# Nanobody substitutions against the calponin-homology domain of Xenopus laevis sperm flagellar protein 1

Target sequence: EETMQELYTWVDTIPLSRPKRNIARDFSDGVLTAELVKFYFPKLVEMHNYVPANSTTQKLSNWTILNRKVLSKLSFSVPDDVIRKIVQCSPGVVELVLNTLRQKIEEKQ

Starting nanobody, numbered sequentially along the chain: QLQLVESGGGLVQAGGSMRLSCAASRNVADFLMGWHRQAPGKQRELVAKILGSFTLYADSVKGRFTISRDNTKNTVYLQMNSLKVEDTAVYYCAATDLDSSDKYWGQGTQVTVSS

All structures and binding outcomes were computed from models of the complex, not measured.

## The CDR2 loop

The first candidate put serine in place of the binder's Gly52. The predicted effect on binding, judged against the starting baseline, was neutral. Glycine had made no lasting contact, and serine only grazed target Pro79 and Val82. The baseline stayed unchanged.

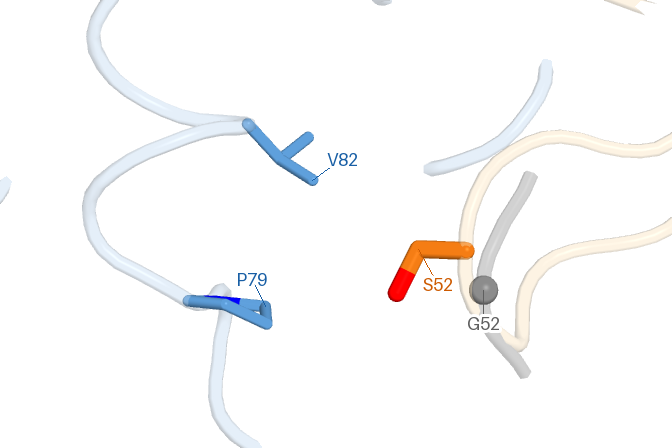
Serine (orange) in place of Gly52 (gray), with target Pro79 and Val82 in blue. Throughout, dashed lines are the polar contacts of just the one model drawn; the text goes by what most predictions agree on, which may be fewer bonds.

The next candidate combined tyrosine in place of Leu51 with serine in place of Gly52. The predicted binding outcome was a large gain. Leucine had rested on target Val93 and Leu96; tyrosine kept Val93 and reached Val82 and Lys85, while binder Leu32 settled onto target Gly92 and Leu96. Since serine alone had been neutral, the broader aromatic side chain was the likelier cause. Both substitutions entered the baseline.

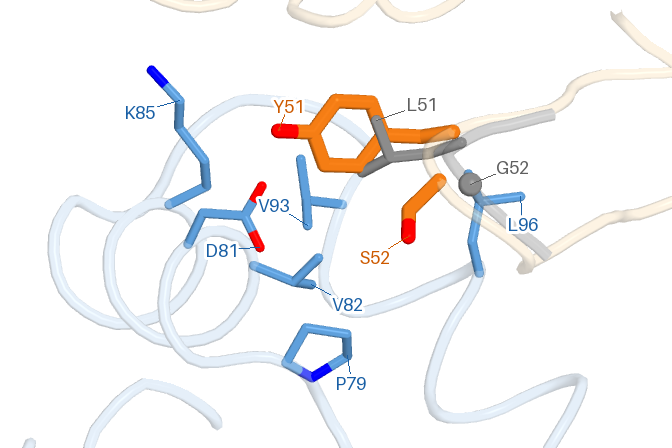
Tyrosine and serine in place of Leu51 and Gly52, with target Pro79, Val82, Lys85, Val93 and Leu96.

The short version for isoleucine in place of Phe54 with arginine in place of Leu56: likely much worse binding. Phenylalanine had sat among target Phe76, Val78, Pro79, Val82, Leu96, Val97 and Thr100, of which isoleucine kept only Pro79, Val82 and Leu96. Arginine added a hydrogen bond to the target's Thr3 backbone, but binder Thr55 lost its backbone bond to target Asn99. An underfilled hydrophobic pocket was a plausible cause, though neither substitution was isolated.

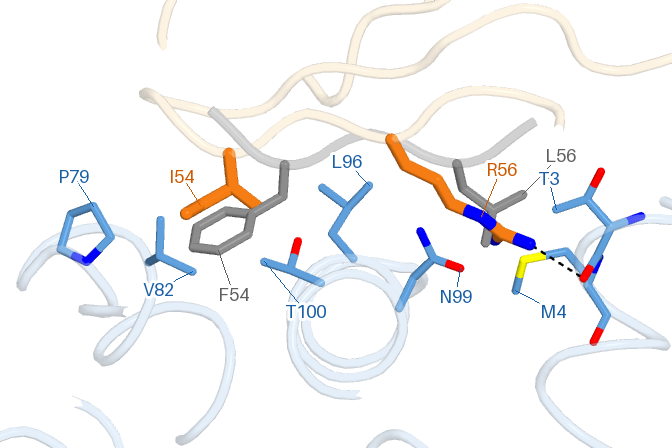
Isoleucine and arginine in place of Phe54 and Leu56, with target Thr3, Pro79, Val82, Leu96 and Asn99.

Aspartate went in place of both Phe54 and Thr55. The modelled effect on binding was a large reduction. No reliable arrangement of the complex emerged, so new contacts could not be read. Burying a charge where phenylalanine had sat would probably be costly, though the Thr55 substitution may also have mattered.

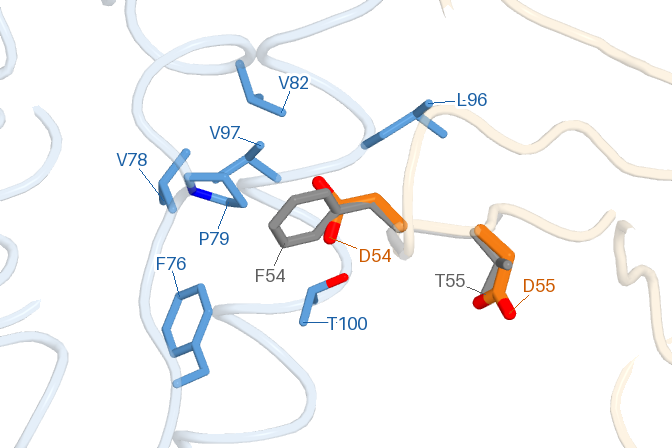
Aspartates in place of Phe54 and Thr55, overlaid on the baseline pose with target Phe76, Val82, Leu96 and Val97.

For glutamate in place of Tyr51 with tryptophan in place of Phe54, the computed binding outcome was a large loss. The nanobody could not be placed with confidence. Glutamate may have suited target Val82 and Val93 poorly, or tryptophan may have been too bulky for the pocket.

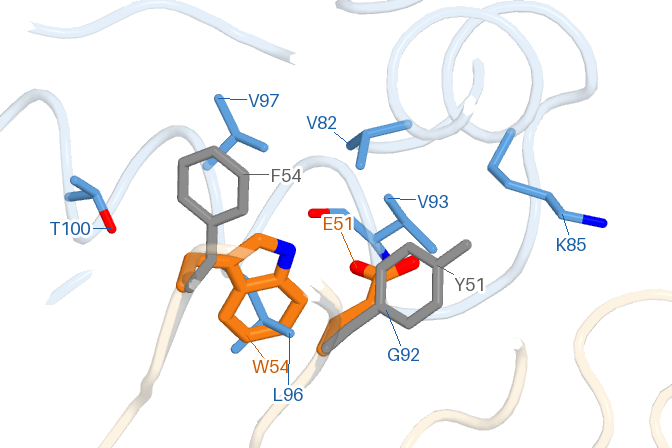
Glutamate and tryptophan in place of Tyr51 and Phe54, overlaid on the baseline pose with target Val82, Lys85, Val93 and Leu96.

## CDR3 and CDR1

Aspartate in place of Ser101, in short, meant likely worse binding. Both side chains only brushed target Pro91, so the contacts did not explain the decline.

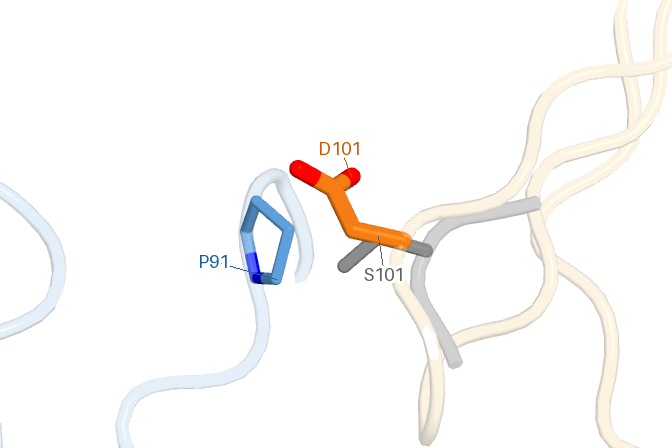
Aspartate in place of Ser101, with target Pro91.

The predicted effect of aspartate in place of Leu32 was a large reduction in binding. Leucine had lain against target Gly92 and Leu96, whereas this candidate had no dependable pose. A carboxylate, which prefers water or polar partners, was probably a poor match for that nonpolar surface.

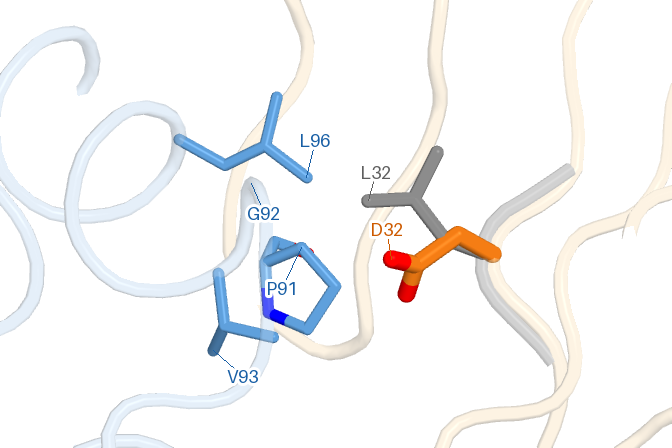
Aspartate in place of Leu32, overlaid on the baseline pose with target Pro91, Gly92, Val93 and Leu96.

The expected binding outcome for glycine in place of Ser101 was a wash. Glycine skimmed target Pro91 as serine had, suggesting that the hydroxyl contributed little. The baseline kept serine.

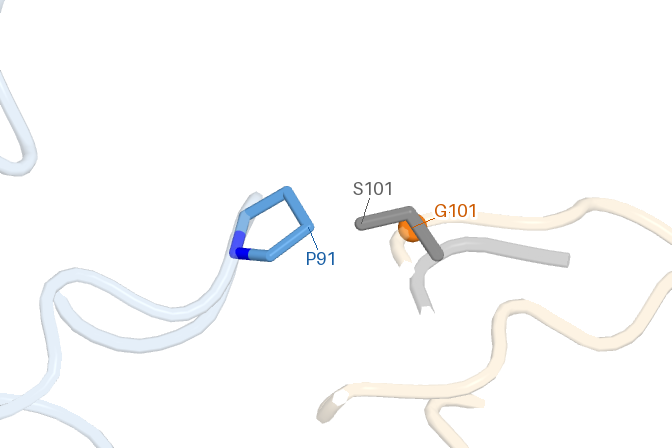
Glycine in place of Ser101, with target Pro91.

The short version for tyrosine in place of Leu98 with asparagine in place of Lys103: likely much worse binding. Tyrosine kept leucine's contacts with target Lys85, Ser90 and Val93 and added a hydrogen bond to the Pro91 backbone, while binder position 103 still had no stable partner. However, binder Leu32 lost its contacts, and the salt bridge to target Lys85 passed from binder Asp99 to Asp30. The larger ring may have displaced neighbouring loops, although asparagine's share remained unknown.

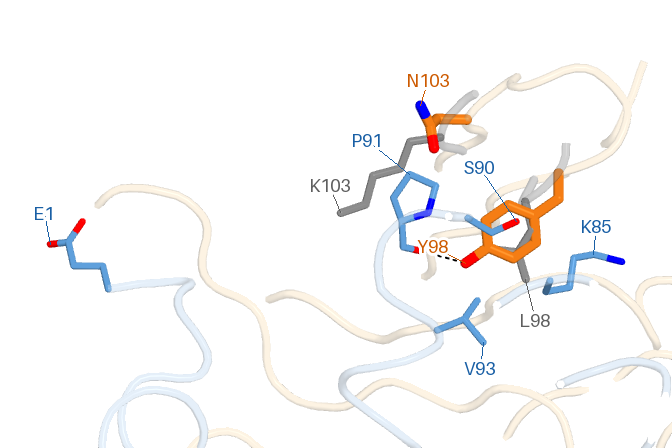
Tyrosine and asparagine in place of Leu98 and Lys103, with target Lys85, Ser90, Pro91 and Val93.

With aspartate in place of Leu98, the computed effect on binding was a large reduction. Aspartate formed a salt bridge with target Lys85 but gave up Ser90 and Val93, and binder Asp99 lost its own bridge to that lysine. The candidate apparently sacrificed packing merely to relocate a charge pair.

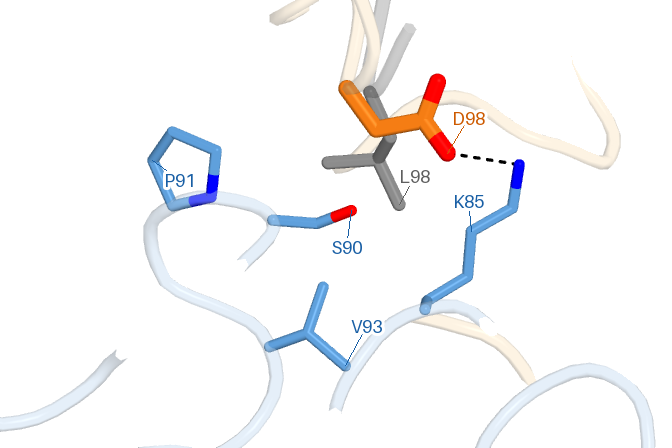
Aspartate in place of Leu98, with target Lys85, Ser90, Pro91 and Val93.

## CDR2 and its neighbouring loops

For leucine in place of Lys49 with tyrosine in place of Phe54, the predicted binding outcome was a large loss. Lysine had made only glancing contact with target Met4 and Leu96, and the new complex was too uncertain to interpret. The hydrophobic pocket may not have tolerated tyrosine's hydroxyl, but the leucine could also have been responsible.

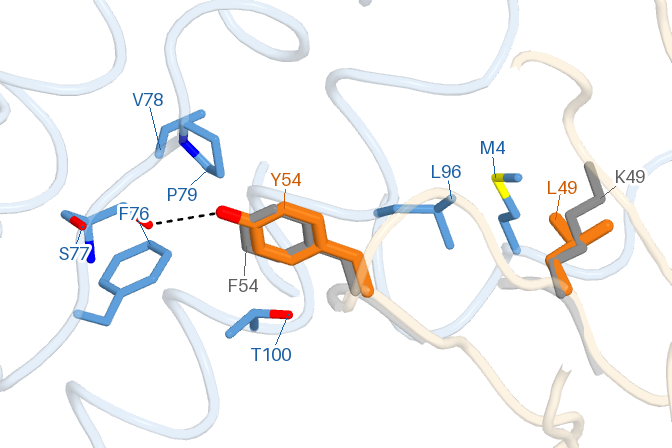
Leucine and tyrosine in place of Lys49 and Phe54, with target Met4, Phe76, Pro79, Leu96 and Thr100.

Leucine in place of Tyr51 with glutamate in place of Lys103 came down to likely much worse binding. Leucine touched target Val93 and Leu96 but let go of Val82 and Lys85, and binder Leu32 and Leu56 both came off target Leu96. Position 103 made no persistent contact either way, which pointed to the missing tyrosine without excluding a charge effect.

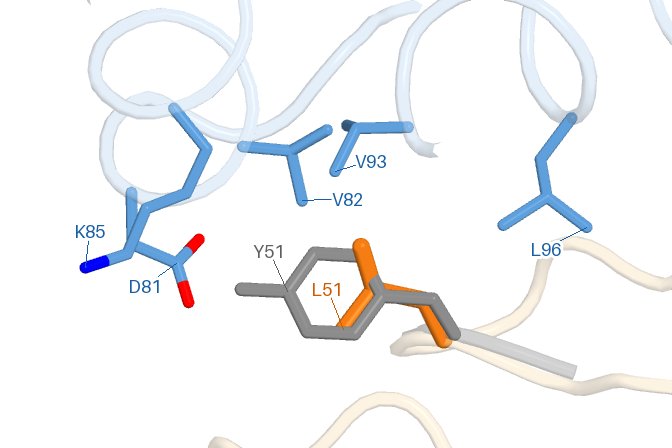
Leucine in place of Tyr51, with target Val82, Lys85, Val93 and Leu96.

The modelled effect of histidine in place of Tyr51 with leucine in place of Ser101 was a large reduction in binding. Histidine held target Lys85 but not Val82 or Val93. The new leucine pressed against target Pro91, while binder Leu32 and Leu98 lost their packing against target Leu96 and Ser90, respectively. The smaller, more polar ring may have covered the valines poorly, though it was not tested alone.

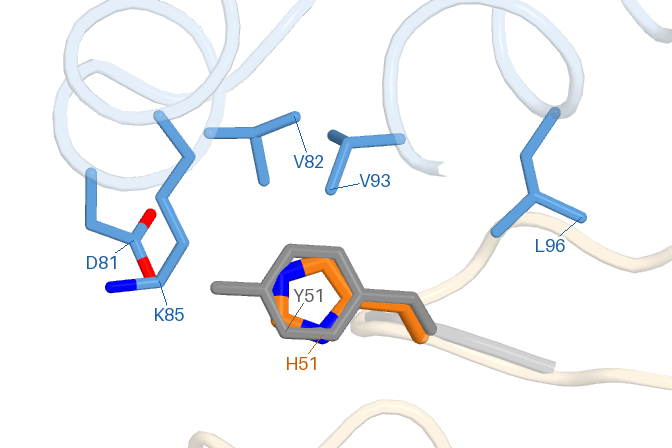
Histidine in place of Tyr51, with target Val82, Lys85 and Val93.

For isoleucine in place of Ser52, the expected binding outcome was a large loss. Light contact with target Pro79 and Val82 became equally light contact with Asp81 and Val82, and binder Lys49 took over from Leu32 against target Leu96. Since glycine and serine had performed alike, the branched side chain may have been too large for this spot.

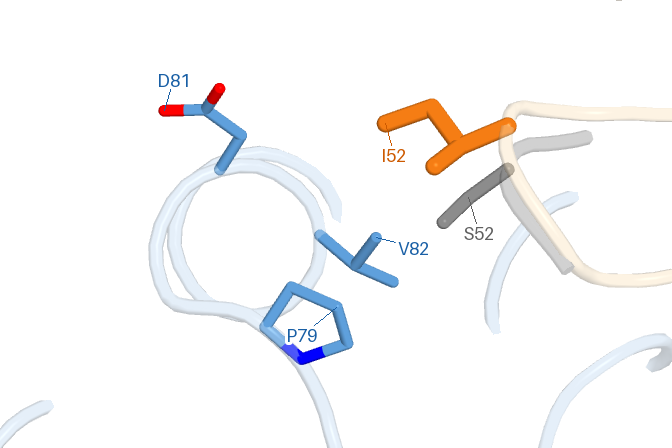
Isoleucine in place of Ser52, with target Pro79, Asp81 and Val82.

The short version for isoleucine in place of Ser53: likely better binding. Serine had found no consistent partner, whereas isoleucine lay against target Pro79, probably extending the hydrophobic contact beside binder Phe54. This substitution joined the baseline.

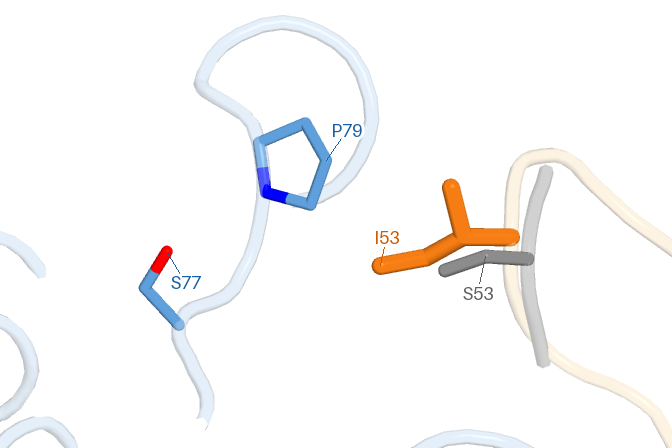
Isoleucine in place of Ser53, with target Ser77 and Pro79.

Valine in place of Leu32 was paired with methionine in place of Phe54. The predicted effect on binding, judged against the updated baseline, was a large reduction. Valine fell short of target Gly92 and Leu96, and methionine kept much of the pocket but missed Val78 and Pro79. Backbone hydrogen bonds from the binder to target Asn99 and Ser90 also disappeared. Either substitution could have loosened the fit.

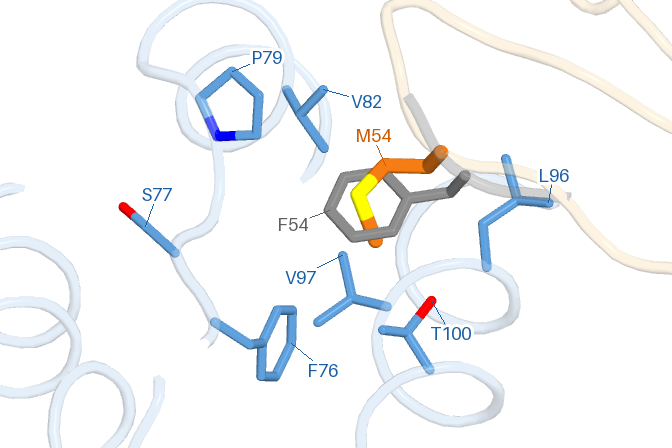
Methionine in place of Phe54, with target Phe76, Pro79, Val82, Leu96, Val97 and Thr100.

For leucine in place of Tyr51 alone, the computed binding outcome was a large loss. Leucine again traded target Val82 and Lys85 for Leu96, and binder Leu32 and Ile53 both lost their packing. This isolated tyrosine's contribution and suggested that it also helped seat its neighbours.

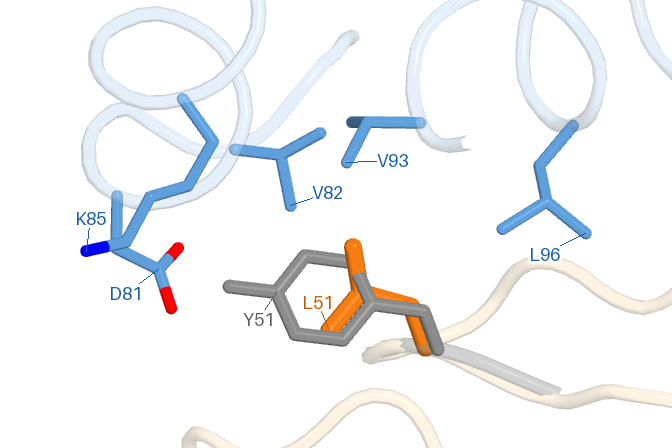
Leucine in place of Tyr51, with target Asp81, Val82, Lys85, Val93 and Leu96.

## The whole interface

The best design carried Tyr51, Ser52 and Ile53. Its interface was modelled with confidence, and it was predicted to bind far better than the starting nanobody.

Final sequence: QLQLVESGGGLVQAGGSMRLSCAASRNVADFLMGWHRQAPGKQRELVAKIYSIFTLYADSVKGRFTISRDNTKNTVYLQMNSLKVEDTAVYYCAATDLDSSDKYWGQGTQVTVSS

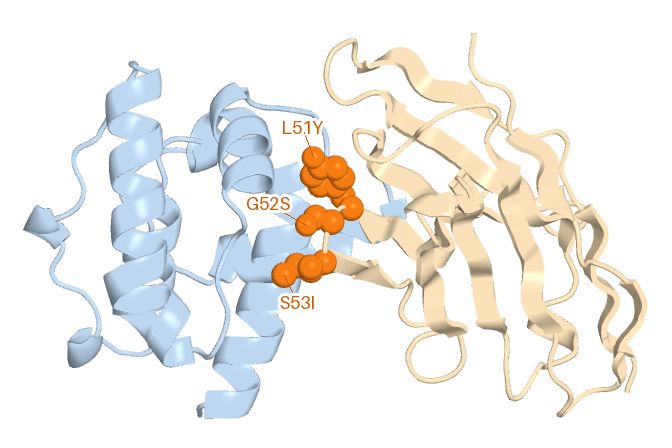
The final complex, with the target pale blue, the binder pale orange and the substituted side chains as orange spheres.

The predictions favored a largely hydrophobic binder face, with Phe54 in the pocket around target Phe76, Val82 and Leu96, and Tyr51 spanning target Val82, Lys85 and Val93. Around those aromatic rings they favored aliphatic side chains at binder positions 32, 53 and 98 and a small one at 52. The best model also retained the salt bridge from binder Asp99 to target Lys85 and the backbone hydrogen bond from binder Thr55 to target Asn99.

The predictions disfavored aspartate at binder positions 32, 98 and 101, branched bulk at 52, and giving up Tyr51. Every replacement of Phe54 also fared much worse, though always alongside another substitution. New hydrogen bonds or salt bridges did not rescue candidates that had lost hydrophobic packing.